# Tuning a nanobody against a bacterial response regulator

The target is a two-component response regulator from Algoriphagus marincola, possibly a single domain of it: MTEKQIHTVVVDDDKHYLFLHEFLIKKSNLCQDPVSLISGELAKDYLKKNYQTDQQFLIFLDIYMPNLDGWAVLDFIESSFKTLNIKVILVSSSVNKDDKAKSKEYASVIDYVEKPLLMSHLKDLQKQLF

The starting binder is a 123-residue nanobody: QVQLVESGGGLVQAGGSLRLSCAASGATSNMIMMTWFRQAPGKEREFVAAVIVEDGSTTYLPSVKGRFTISRDNAKNTVYLQMSSLKPEDTAVYYCGGIAADGRNPGGYYTYWGQGTQVTVSS

Predicted complex (target, then binder):
Amino acid sequence: MTEKQIHTVVVDDDKHYLFLHEFLIKKSNLCQDPVSLISGELAKDYLKKNYQTDQQFLIFLDIYMPNLDGWAVLDFIESSFKTLNIKVILVSSSVNKDDKAKSKEYASVIDYVEKPLLMSHLKDLQKQLF
Amino acid sequence: QVQLVESGGGLVQAGGSLRLSCAASGATSNMIMMTWFRQAPGKEREFVAAVIVEDGSTTYLPSVKGRFTISRDNAKNTVYLQMSSLKPEDTAVYYCGGIAADGRNPGGYYTYWGQGTQVTVSS
Repeated sequence: MTEKQIHTVVVDDDKHYLFLHEFLIKKSNLCQDPVSLISGELAKDYLKKNYQTDQQFLIFLDIYMPNLDGWAVLDFIESSFKTLNIKVILVSSSVNKDDKAKSKEYASVIDYVEKPLLMSHLKDLQKQLF
Repeated sequence: QVQLVESGGGLVQAGGSLRLSCAASGATSNMIMMTWFRQAPGKEREFVAAVIVEDGSTTYLPSVKGRFTISRDNAKNTVYLQMSSLKPEDTAVYYCGGIAADGRNPGGYYTYWGQGTQVTVSS
């Protein structure tokens, strides 16, 4: 293989946004086979099973989910994986200053955005990461 | 602006079938995704099915997968929900919705909803 793909994961309990974001990620050429997960629990299980230190992970992570929210998933990521080859983009239906400030406390978080994701942002991200 | 009108609801016996229609009009060239939701009395609105306009890909609520089929007629700007093997639990108001690109705010999106059509499944 001439280039390794970044493992792109979308996590959102709202199937409406999950499906839309999966499509937009493919259309932007960021990833052709994103993994779509409908809960924070599934995100934890996916990372436990699939995390490898020699792979790159890009995660679009919804903040407000029932049971295991995005903050809890972030806590899990940063306590469980010592090598920071995981990059997280936090997504929210409503952005606010307190959540933005909290997001900066996490080393894995590279951005905090309002959903739905924007095609222009995904294309810019594709250029910056690849 | 996009406007959505649902039709095809009604009363049907358990095990029966209905076909719902959602006709889109207005600025329909900006449509990205069309969706069916439902809301039963005293319950929260529930996602049922969606179709991506560009490539026709679909997704379904697990409890309706295999019984309901979403499809789209591009020429008529109409989305359908074919419902079969209906159960009393499928009784709800069914809403058509969608996401469209906002032509006034490049890179933005906005959501549309119809007024709903009642589906009642009797035992």

The site combined a helical face of the target (K15, H16, F19, L20, F23, L24 and K27) with loop residues P116 to L118 and the helical M119 and S120 beyond them. The nanobody met the helical face mainly through CDR1, CDR2 and framework residues F37 and F47, while CDR3 also reached the loop. Numbering is sequential along each chain and follows no antibody scheme.

All structures and binding outcomes here were computed, not measured in an experiment.

## 1. G107D

With G107D, the binder likely ranked far below the starting design. Its G107, in CDR3, had only grazed target L118, and the mutant had no reliable docked position. Aspartate adds charge and restricts the backbone, but that faint contact does not explain the result.

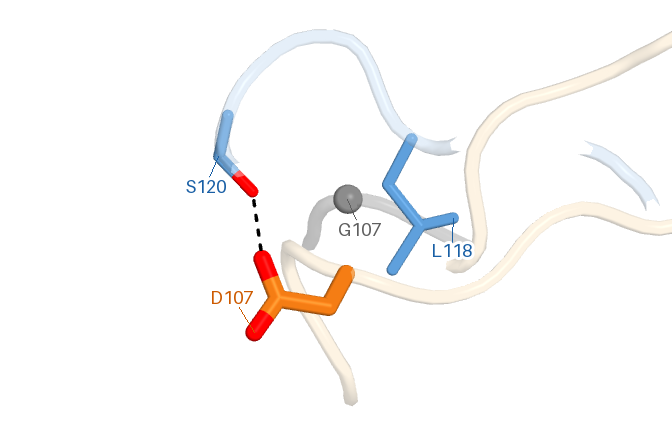
G107D near target L118 and S120, with the old side chain in gray, the new one in orange and target residues in blue. Only one of the repeated predictions is pictured each time, with dashes for its possible hydrogen bonds; the text follows the consensus of the predictions, so the two can differ.

## 2. D55M

D55M was expected to weaken the complex greatly. The binder's D55, in CDR2, had rested against target F23. Methionine might seem a natural partner for an aromatic ring, yet no convincing complex emerged. This position may prefer a short, polar side chain.

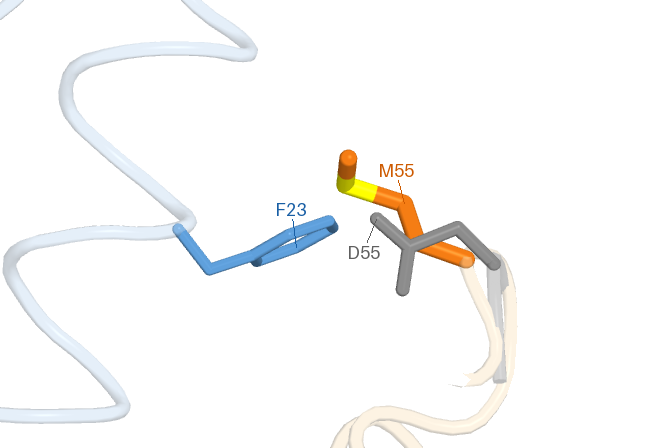
D55M beside target F23, overlaid on the earlier pose.

## 3. M33I

M33I was predicted to reduce affinity sharply. In the binder's CDR1, M33 had touched target H16, F19 and L20, whereas the mutant could not be placed with confidence. Shorter, branched isoleucine probably could not follow that surface as flexible methionine did.

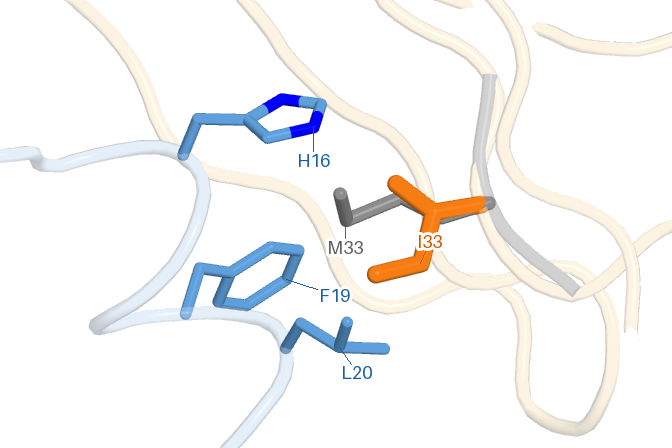
M33I with target H16, F19 and L20, overlaid on the earlier pose.

## 4. E54A

Following E54A, the target was predicted to be bound far less well. The binder's E54, in CDR2, had lain against target F23 and formed a salt bridge with K27. Alanine has neither the reach nor the charge, which may be why the docking became uncertain.

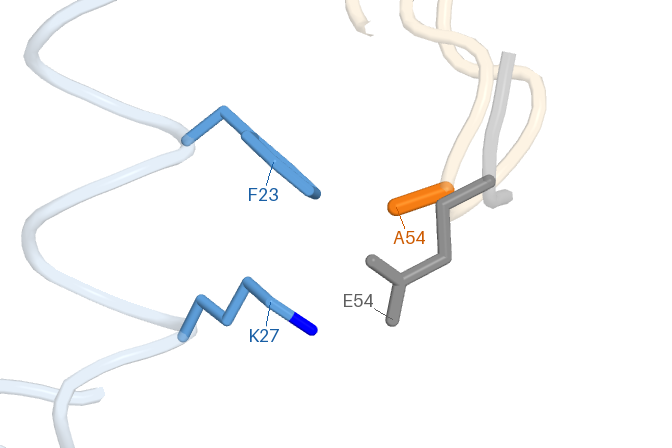
E54A with target F23 and K27, overlaid on the earlier pose.

## 5. V51K

The V51K mutant was modelled as associating much less readily than the starting design. The binder's V51, in CDR2, had no consistent target contact, so lost contacts cannot explain the mutant's unreliable placement. This position usually faces into a nanobody's core, where lysine could disturb the fold.

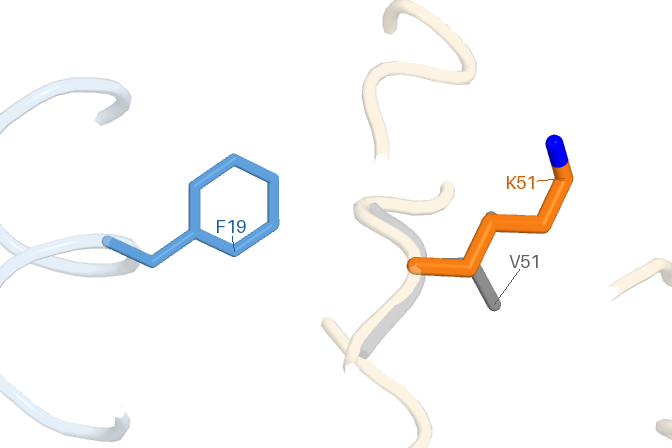
V51K near target F19, overlaid on the earlier pose.

## 6. I52L

For I52L, the computed result was a large loss of binding. The binder's I52, in CDR2, had nestled against target F19 and F23, but leucine gave no dependable complex. The two side chains are equally large and similarly hydrophobic, suggesting that shape mattered.

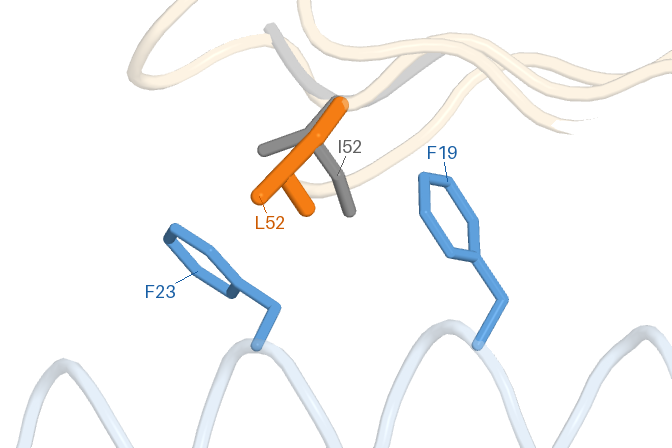
I52L with target F19 and F23, overlaid on the earlier pose.

## 7. A50P

With A50P, the binder likely fell well short of the starting design. Its A50, at the start of CDR2, had touched target F19, and the mutant's docking was unresolved. Proline is bulkier and lacks a backbone NH, so it may have distorted the strand at this close contact.

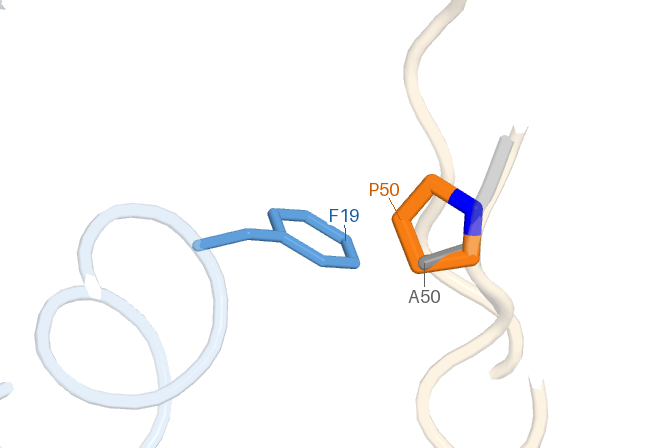
A50P beside target F19, overlaid on the earlier pose.

## 8. A50L

A50L was expected to make the complex much weaker. Leucine offered more hydrophobic surface to target F19 than the binder's alanine had, but no credible arrangement was found. Together with the proline result, this suggested room for only a small side chain.

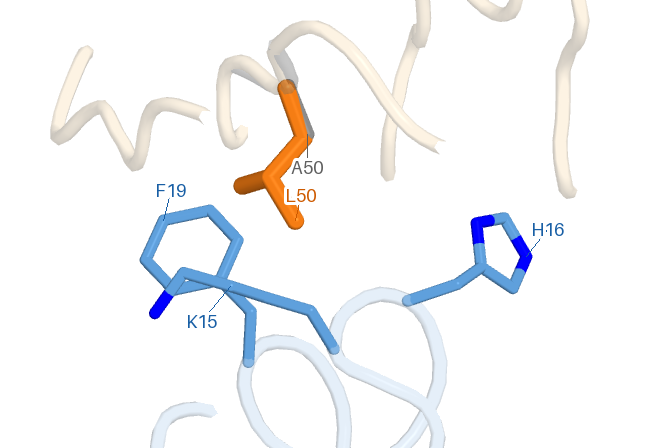
A50L with target K15, H16 and F19, overlaid on the earlier pose.

## 9. I52R

I52R was predicted to cut affinity severely. It replaced the binder's compact hydrophobic contact with target F19 and F23 with a long, charged side chain, and left the docking in doubt. Arginine can stack on rings, but probably could not reproduce isoleucine's fit.

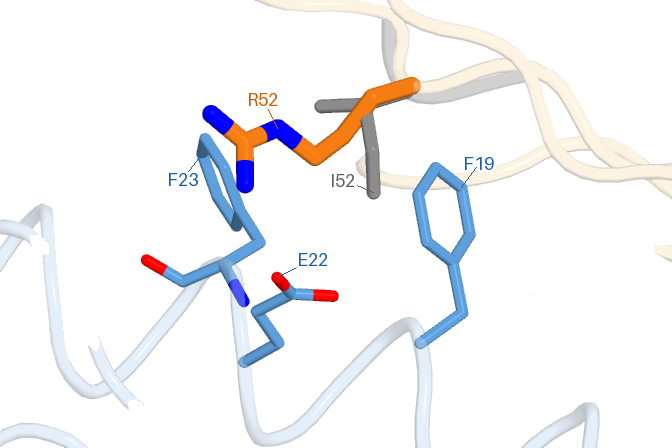
I52R with target F19, E22 and F23, overlaid on the earlier pose.

## 10. G108L

After G108L, the target was expected to be held far more weakly. The binder's G108, in CDR3, had made no lasting target contact, and the mutant found no clear position. The contacts offer no explanation, though glycine may have helped neighbouring Y109 settle against target P116 and L118.

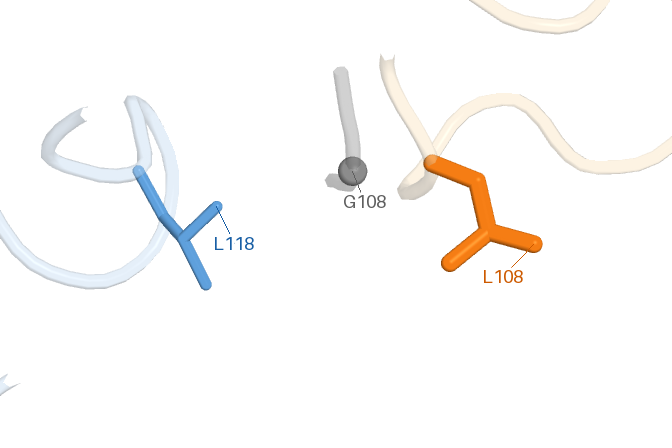
G108L near target L118, overlaid on the earlier pose.

## 11. I52Y

The I52Y mutant was modelled as engaging the target far less readily than the starting design. An aromatic partner for target F19 and F23 was chemically plausible, but yielded no trustworthy complex. As with leucine and arginine, the binder seemed to miss isoleucine's particular branched shape.

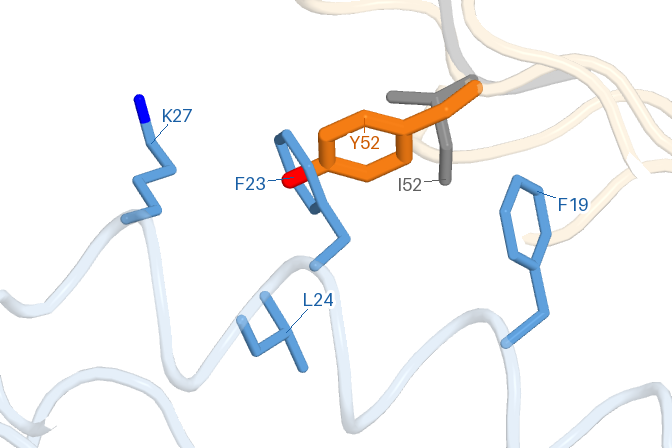
I52Y with target F19, F23, L24 and K27, overlaid on the earlier pose.

## 12. T59A

For T59A, the prediction was a steep drop in binding. The binder's T59, in CDR2, had hydrogen-bonded to target K15 and touched both K15 and F19. The mutant could not be docked reliably. Alanine removes a hydroxyl and a methyl group together, so either loss could have been responsible.

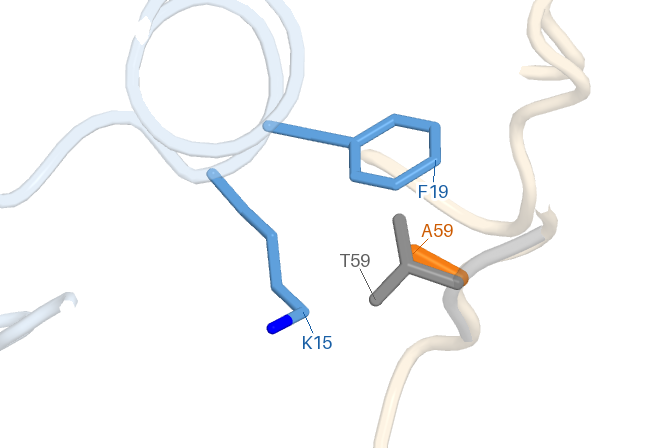
T59A with target K15 and F19, overlaid on the earlier pose.

## 13. D55N

With D55N, the binder likely ranked above the starting design, and the substitution was carried forward. Its asparagine only brushed target F23, where aspartate had sat more firmly, so extra contact was not the explanation. Unlike methionine, asparagine stays short and polar, and it may have preserved the CDR2 turn while removing a charge beside a hydrophobic ring.

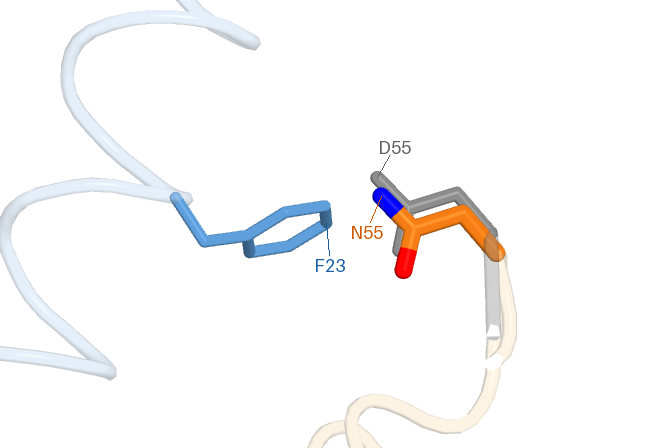
D55N beside target F23.

## 14. D102G

D102G was expected to leave the complex much weaker than with the best design so far, the D55N mutant. The binder's D102, in CDR3, had no persistent target contact, yet the mutant's placement was uncertain. The contacts do not account for this, although glycine may have loosened the loop.

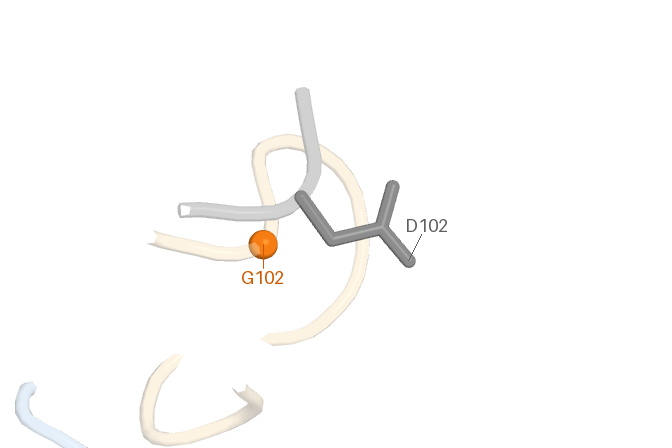
D102G overlaid on the earlier pose, with no target residue close enough to be drawn.

## 15. G107D

G107D, this time added to the D55N mutant, was predicted to enhance affinity over that design and was kept. Where the binder's glycine had skimmed target L118, aspartate hydrogen-bonded to S120, whose hydroxyl is a natural partner for a carboxylate.

The same substitution had fared far worse on the starting design. Its effect apparently depended on distant position 55, for reasons the contacts do not reveal.

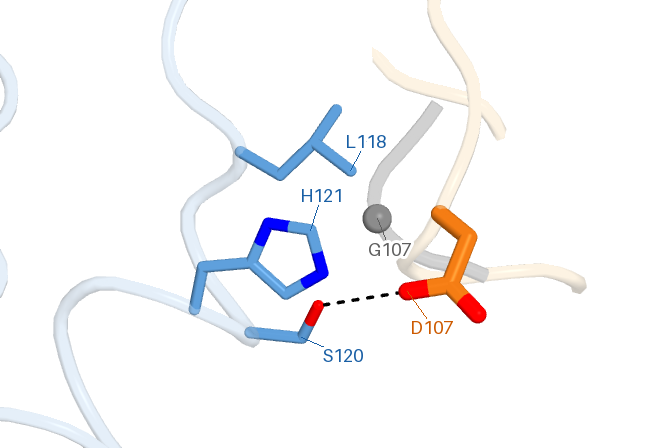
G107D with target L118, S120 and H121.

## 16. I99L

Following I99L, the target was predicted to be bound better than by the best design so far, and the substitution was retained. By this stage the binder's I99, in CDR3, was only just reaching target L20. Leucine sat against both L20 and P116, although binder M33 lost its contact with target H16. Branching farther from the backbone probably let leucine span the target's helix and loop.

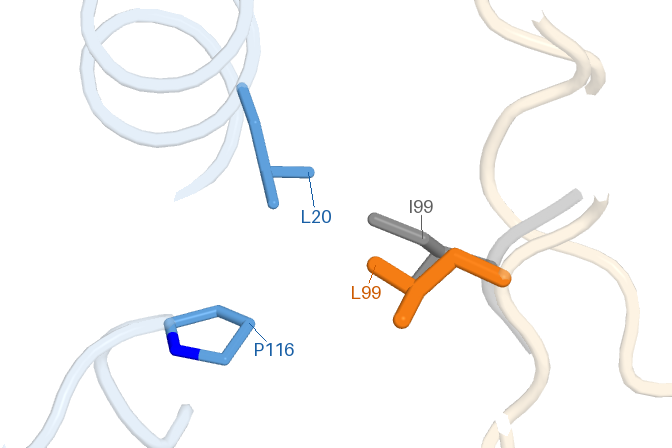
I99L with target L20 and P116.

## The final design

The best design overall carried D55N, I99L and G107D, and was predicted to bind far better than the start, with a confidently modelled interface.

Its sequence was: QVQLVESGGGLVQAGGSLRLSCAASGATSNMIMMTWFRQAPGKEREFVAAVIVENGSTTYLPSVKGRFTISRDNAKNTVYLQMSSLKPEDTAVYYCGGLAADGRNPDGYYTYWGQGTQVTVSS

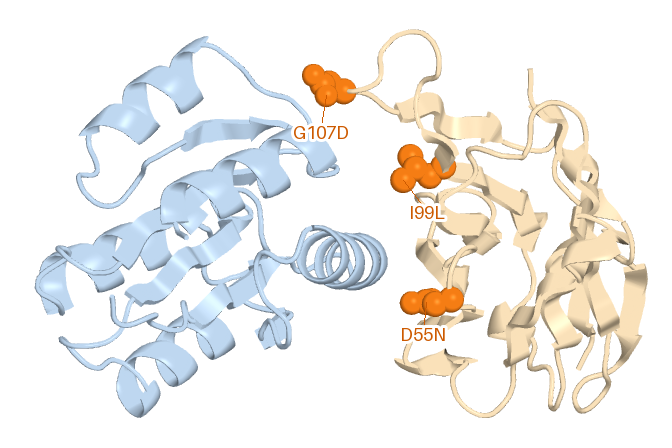
The whole final complex, with the target in pale blue, the binder in pale orange and side chains that differ from the start as orange spheres.

## What this target wants

The predictions favored closely fitted hydrophobic contacts around target F19, L20 and F23. On the binder, that meant flexible methionine at 33, small alanine at 50, isoleucine at 52 and threonine at 59. Glutamate at 54 paired with target K27, while framework F37 and F47 covered H16. Leucine at 99 linked target L20 to P116, and Y109 lay along P116 to L118, hydrogen-bonding to the backbone of L117.

At the edges, the predictions favored neutral, polar asparagine at binder position 55. Aspartate at 107 helped only with that asparagine present, and its hydrogen bond to target S120 was not among the final design's main contacts.

The computed results argued against enlarging binder A50, reshaping M33 or I52, trimming E54 or T59 to alanine, and putting methionine at 55. They also favored keeping V51, D102 and G108, which appeared to matter even without steady contact with the target.